Antibody Fv against a cupin 2 barrel domain: mutation trials

The binder covers one face of a small barrel protein, where exposed strands meet the loops beside them. This surface is mixed: acidic and basic side chains sit close together, with greasy and aromatic patches between them. The target is a cupin 2 conserved barrel domain-containing protein from Alphaproteobacteria, and the binder is an antibody Fv. Everything below, structures and outcomes alike, is computed; nothing has been measured, and whether any of these designs really binds is unknown.

Target sequence: MTAPRDLPYTITGRDLVSQIQDLRVQILTLSDGECIPWHFHSTVYDIFVCLQGITRIKTRGPDAQYFLAAGEHCTVAPNTAHEVSCQDTQGCKFVLVQGIGAHDFNLAGNAIAADNL
Starting design, heavy then light chain: VH: DVQLQESGPSLVKPSQTLSLTCSVTGDAIGNKRWSWIRKFPGNRLEYMGYVYPTGYADYNPSLKSRISITRDTSKNQYYLDLNSVTTEDTATYYCANGSFAYWGQGTLVTVSA VL: DIVLTQSPATLSVTPGNSVSLSCRASQSVDRILHWYQQKSHESPRLLIKYATRSVSGIPSRFRGRGRGTRFRLSINSVETEDFGMYFCQQMMDDPYTFGGGTKLEIK

Binder residues carry the prefix HC or LC; residues without a prefix belong to the target. Numbering runs sequentially along each chain, so it does not follow the usual antibody schemes.

In the starting design, the heavy chain covers the strand from G33 to C35 and the neighboring P37 and W38. HC R33 pairs with E83, HC Y52 packs on C35 and W38 and hydrogen-bonds to E83, and HC N97 and HC S99 hydrogen-bond to D32. The light chain sits over F67, I54 and D88, with LC D94 forming a salt bridge with K58. Each trial mutates the running best, which at first is this design.

Trial 1 combines HC T54K and LC I32L. HC T54, in CDR-H2, packs on P37, while LC I32, in CDR-L1, packs on F67. The pair comes out far behind in the prediction, and the running best stays. The model finds no reliable placement for either new side chain. A long, charged lysine is probably a poor match for nonpolar P37, but the two mutations are not separated, so the blame cannot be assigned.

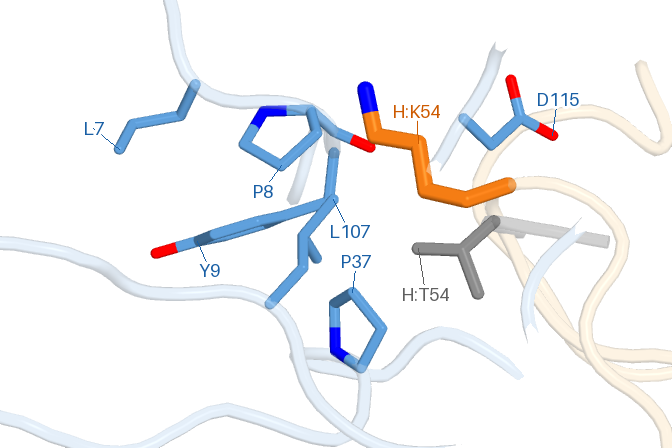
HC T54K laid onto the earlier design's pose, with the old side chain in gray, the new one in orange and target residues L7, P8, Y9, P37, L107 and D115 in blue. Each close-up shows one of several predicted models, with close polar atoms joined by dashes; a bond that most other predictions lack is treated as absent in the text.

Trial 2 combines HC Y50G and LC K49R. HC Y50, in CDR-H2, only grazes Q87. LC K49, a framework residue, hydrogen-bonds to the backbone of Q87. Together they are computed to be strongly unfavorable, and the running best is unchanged. Neither replacement has a trustworthy position in the model. LC K49R keeps the positive charge, whereas HC Y50G removes a whole aromatic side chain, which may be the costlier change.

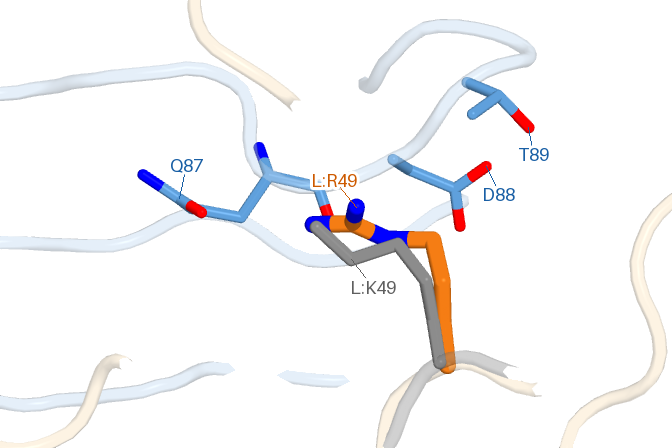
LC K49R with target residues Q87, D88 and T89.

Trial 3 combines HC T54V and LC M92K. HC T54 packs on P37, and LC M92, in CDR-L3, makes a backbone hydrogen bond to Q65. This variant comes out behind in the prediction, so the running best stands. HC V54 still packs on P37, but LC K92 loses the backbone bond and only skims Q65 and F67. The salt bridge from HC R33 to E83 also disappears, although HC R33 now packs on R56 and S85. A charged lysine probably gains little beside greasy F67.

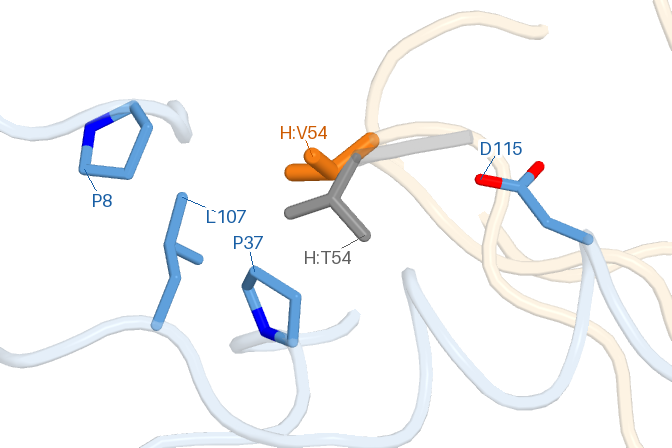
HC T54V with target residues P8, P37, L107 and D115.

Trial 4 combines HC G55D, HC D58F and LC M92Y. HC G55 has no steady target contact, HC D58 forms a salt bridge with R60, and LC M92 makes its backbone hydrogen bond to Q65. The trio comes out ahead in the prediction and becomes the running best, carrying all three mutations forward. HC D55 and HC F58 touch nothing steadily, so the R60 salt bridge is gone. LC Y92 keeps the bond to Q65 and adds packing on F67, and LC K49 now pairs with D88. Aromatic packing on F67 is a likely contributor, though the mutations were not tested apart.

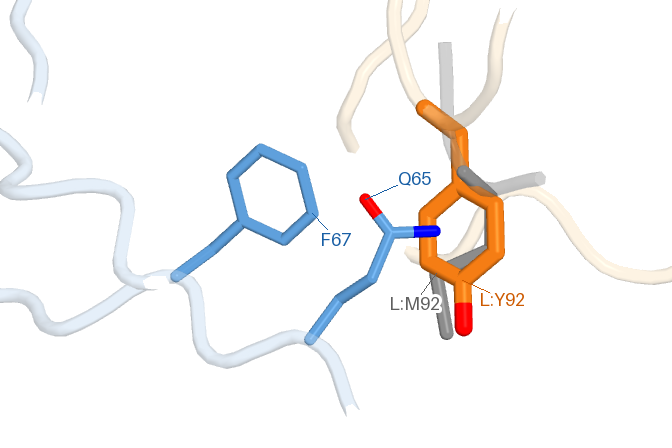
LC M92Y with target residues Q65 and F67.

Trial 5 combines HC Y52F, HC S99G and LC I32T. HC Y52, in CDR-H2, packs on C35, P37 and E83 and hydrogen-bonds to E83. HC S99, in CDR-H3, hydrogen-bonds to D32 through both backbone and side chain and packs on Q87 and D88. LC I32 packs on F67. The trio is computed to be highly unfavorable, and the running best stays. None of the replacements settles into a dependable position. Each one gives something up: phenylalanine lacks the hydroxyl that can bond to E83, glycine has no side chain to offer D32, and threonine is less greasy than isoleucine. The trial cannot rank these losses.

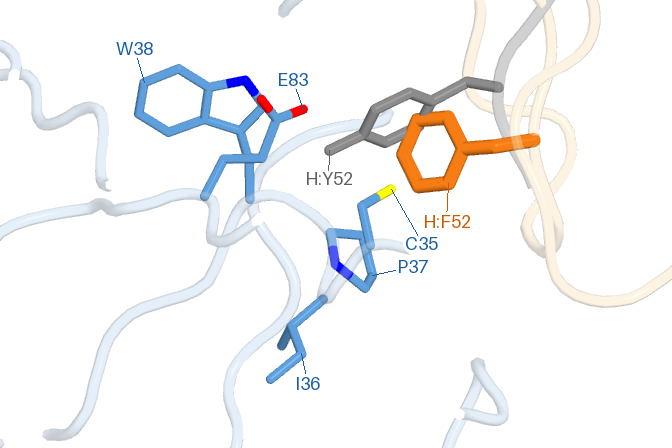
HC Y52F with target residues C35, I36, P37, W38 and E83.

Trial 6 combines HC R33E, HC P53A and HC Y56N. HC R33, in CDR-H1, forms a salt bridge with E83, hydrogen-bonds to Q87 and pairs backbone to backbone with G33, despite lying close to the like-charged R56. HC P53 packs on C35 and HC Y56 on N110. The set falls far behind in the prediction, leaving the running best in place. No reliable pose emerges for the new residues. The charge reversal is the likeliest problem, since glutamate would face E83 with the same charge.

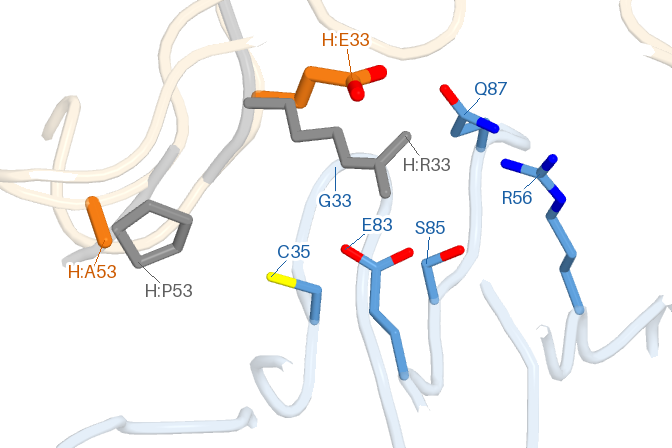
HC R33E and HC P53A laid onto the earlier design's pose, with target residues G33, C35, R56, E83, S85 and Q87.

Trial 7 combines LC R53K and LC D94E. LC R53, in CDR-L2, packs on I54, and LC D94, in CDR-L3, forms a salt bridge with K58. The pair is computed to be favorable and becomes the running best, with both mutations kept. LC K53 has no steady contact, while LC E94 reaches both R56 and K58, and LC D93 gains a salt bridge with R56. HC R33 loses its hydrogen bond to Q87. Glutamate keeps the acidic charge on a longer side chain, which plausibly suits this basic pair.

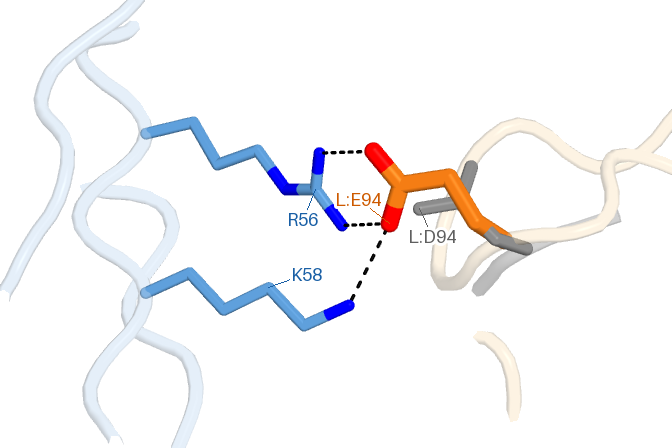
LC D94E with target residues R56 and K58.

Trial 8 combines HC Y56Q, HC A57Y and LC D30Q. HC Y56 packs on G109, HC A57 just brushes A113, and LC D30 has no steady target contact. The trio comes out level in the prediction, so the running best is retained. HC Q56 packs on P37 and W38 and hydrogen-bonds to the backbone of W38, HC Y57 packs on N110, and LC Q30 only grazes F67. These added contacts bring no predicted gain, and the model does not show why.

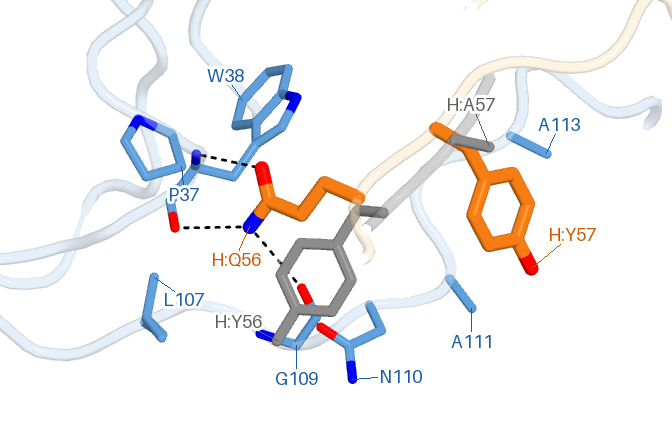
HC Y56Q and HC A57Y with target residues P37, W38, L107, G109, N110, A111 and A113.

Trial 9 repeats HC Y56Q and HC A57Y without the light-chain mutation. The old contacts are as before: HC Y56 on G109, and HC A57 barely at A113. Again the result is about even, and the running best holds. HC Q56 makes the same contacts with P37 and W38, and HC Y57 packs on N110 and I112. Since the outcome matches that of trial 8, LC D30Q appears to matter little, as expected for a position with hardly any target contact.

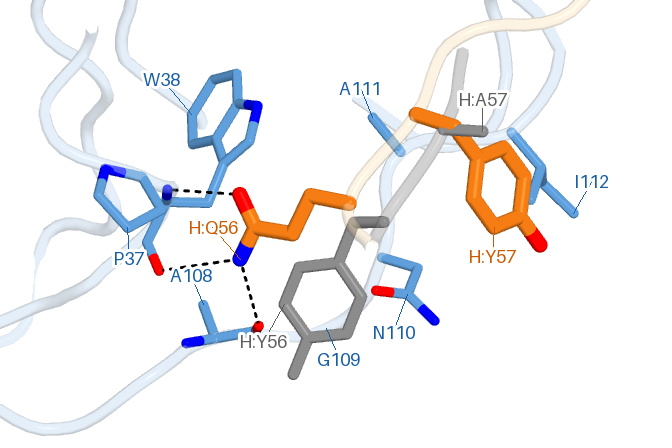
HC Y56Q and HC A57Y with target residues P37, W38, A108, G109, N110, A111 and I112.

Trial 10 combines HC K32H, HC Y52T and LC R31E. HC K32, in CDR-H1, packs on G33 and E34. HC Y52 packs on C35 and P37. LC R31, in CDR-L1, hydrogen-bonds to the backbone of F67 and forms a salt bridge with E72. The prediction places this variant far behind, and the running best remains. The new side chains have no dependable placement. Glutamate at LC 31 would meet E72 with like charge, and threonine lacks tyrosine's ring, but the shares of the loss are unknown.

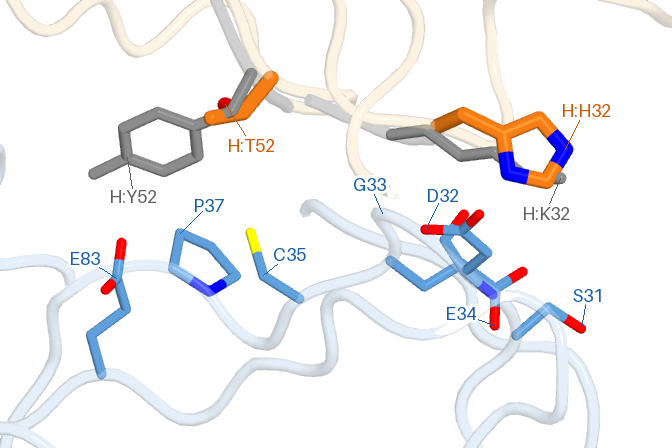
HC Y52T and HC K32H laid onto the earlier design's pose, with target residues S31, D32, G33, E34, C35, P37 and E83.

Trial 11 combines HC Y52R, HC P53L and LC Y92M. HC Y52 packs on C35 and P37, and HC P53 on C35. LC Y92 packs on F67 and makes backbone hydrogen bonds to R56 and Q65. The combination is computed to be unfavorable, and the running best is kept. HC R52 packs on C35 and hydrogen-bonds to the backbone of G33, but HC L53 has no steady contact and HC R33 loses its salt bridge with E83. LC M92 retains the backbone bonds yet no longer packs on F67. Losing aromatic rings at HC 52 and LC 92 may account for part of the deficit.

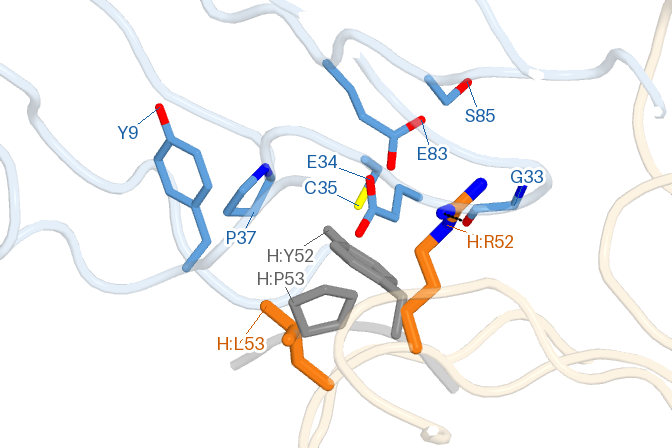
HC Y52R and HC P53L with target residues Y9, G33, E34, C35, P37, E83 and S85.

Trial 12 combines HC Y56A and HC S99Q. HC Y56 packs on G109. HC S99 hydrogen-bonds to D32 through backbone and side chain and packs on Q87 and D88. The pair lands far behind in the prediction, and the running best survives. HC A56 only skims N110. HC Q99 keeps the backbone bond to D32 and packs on D32, Q87, D88 and T89, but its side chain makes no hydrogen bond to D32. That lost bond may contribute, yet the contacts do not explain so large a drop.

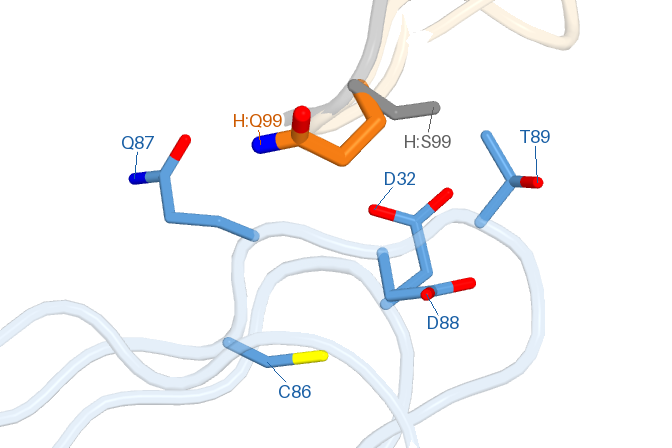
HC S99Q with target residues D32, C86, Q87, D88 and T89.

Trial 13 combines LC K49H and LC Y50H. LC K49 packs on D88 and forms a salt bridge with it, and LC Y50, in CDR-L2, packs on I54 and D88. Computed binding is about the same, so the running best does not change. LC H49 gives up the salt bridge for a hydrogen bond to T89, while LC H50 keeps the packing on I54 and D88. One polar contact probably offsets the other.

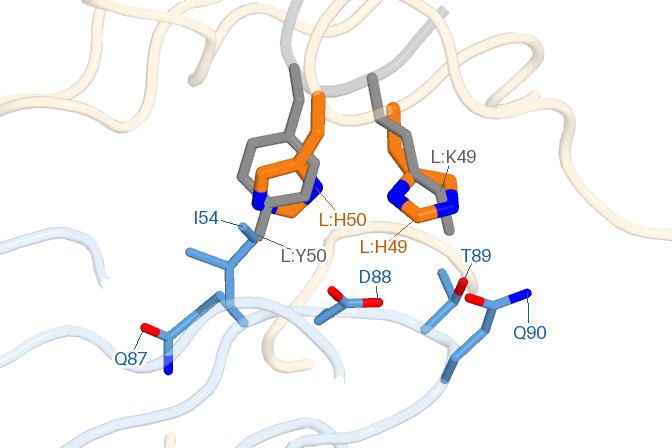
LC Y50H and LC K49H with target residues I54, Q87, D88, T89 and Q90.

Trial 14 combines HC A57T, LC R31G and LC K49R. HC A57 barely meets A113, LC R31 bonds to the backbone of F67 and pairs with E72, and LC K49 packs on and pairs with D88. The trio shows no clear predicted difference, and the running best stays. HC T57 hydrogen-bonds to N110 through backbone and side chain. LC G31 loses its contacts, while LC R49 keeps the D88 pairing and adds Q90. The new polar contacts may compensate for those lost at LC 31.

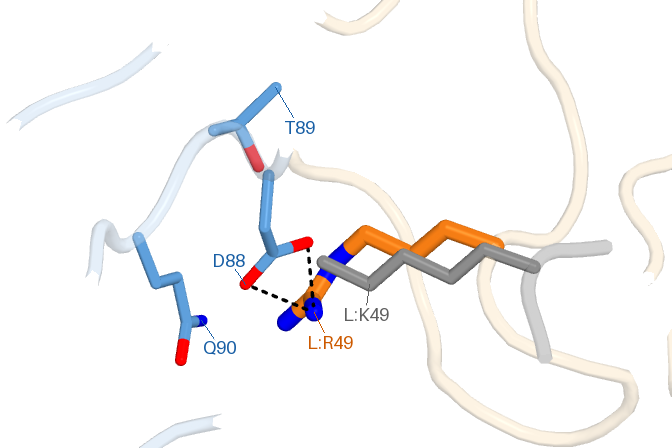
LC K49R with target residues D88, T89 and Q90.

Trial 15 combines HC A57R and HC G98A. HC A57 scarcely touches A113, and HC G98, in CDR-H3, lies lightly against D32, G33 and Q87. The pair comes out ahead in the prediction and becomes the running best, with both mutations carried forward. HC R57 only grazes N110, and HC A98 sits much as the glycine did. Nearby, HC Y52 gains a hydrogen bond to the backbone of W38, and HC Y56 packs on W38. The gain may come through these neighbors, but the contacts do not show which mutation is responsible.

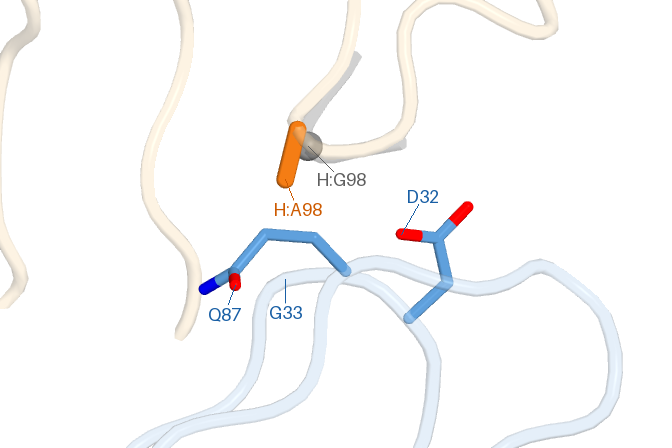
HC G98A with target residues D32, G33 and Q87.

The overall best is the design from trial 15, predicted to be far ahead of the start. It carries HC G55D, HC A57R, HC D58F, HC G98A, LC R53K, LC M92Y and LC D94E.

Final design, heavy then light chain: VH: DVQLQESGPSLVKPSQTLSLTCSVTGDAIGNKRWSWIRKFPGNRLEYMGYVYPTDYRFYNPSLKSRISITRDTSKNQYYLDLNSVTTEDTATYYCANASFAYWGQGTLVTVSA VL: DIVLTQSPATLSVTPGNSVSLSCRASQSVDRILHWYQQKSHESPRLLIKYATKSVSGIPSRFRGRGRGTRFRLSINSVETEDFGMYFCQQMYDEPYTFGGGTKLEIK

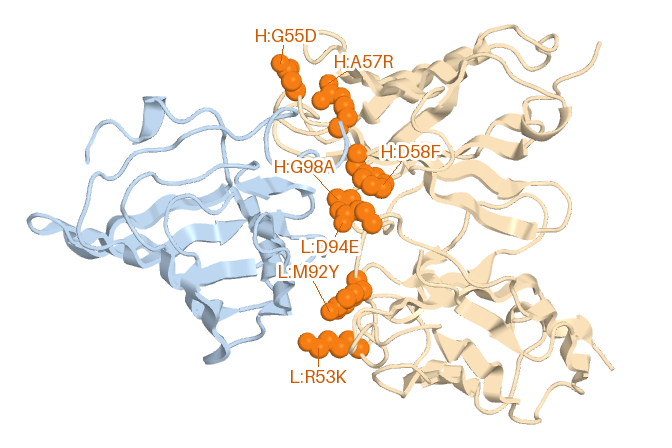
The whole final complex, with the target in pale blue, the binder in pale orange and the side chains that differ from the start as orange spheres.

What this target wants from a binder

The predictions favor a heavy chain that keeps a basic residue at HC 33 for E83, and a tyrosine at HC 52, which offers both a ring for C35, P37 and W38 and a hydroxyl near E83. Phenylalanine, threonine and arginine at HC 52 all appear in losing combinations, though never alone. HC S99, small and polar beside D32, also looks worth keeping, as glycine and glutamine fare badly in company. At HC 54, a small side chain against P37 seems safer than lysine; valine keeps that contact, but its own effect is not isolated.

On the light chain, an aromatic residue at LC 92 suits F67: tyrosine belongs to a winning set, while lysine and methionine belong to losing ones. An acidic side chain at LC 94 suits R56 and K58, with glutamate appearing in the better design. LC I32 is best left greasy against F67, on bundled evidence.

Some positions look forgiving. HC 57 accepts several side chains, and LC 49 accepts histidine or arginine in level trials, so HC Y50G is the likelier culprit in trial 2. LC R31 can become glycine without a clear predicted loss, but glutamate facing E72 is best avoided. More broadly, the predictions advise against placing like charges together, and against assuming that extra contacts at the edge, as with HC Y56Q and HC A57Y, will improve binding.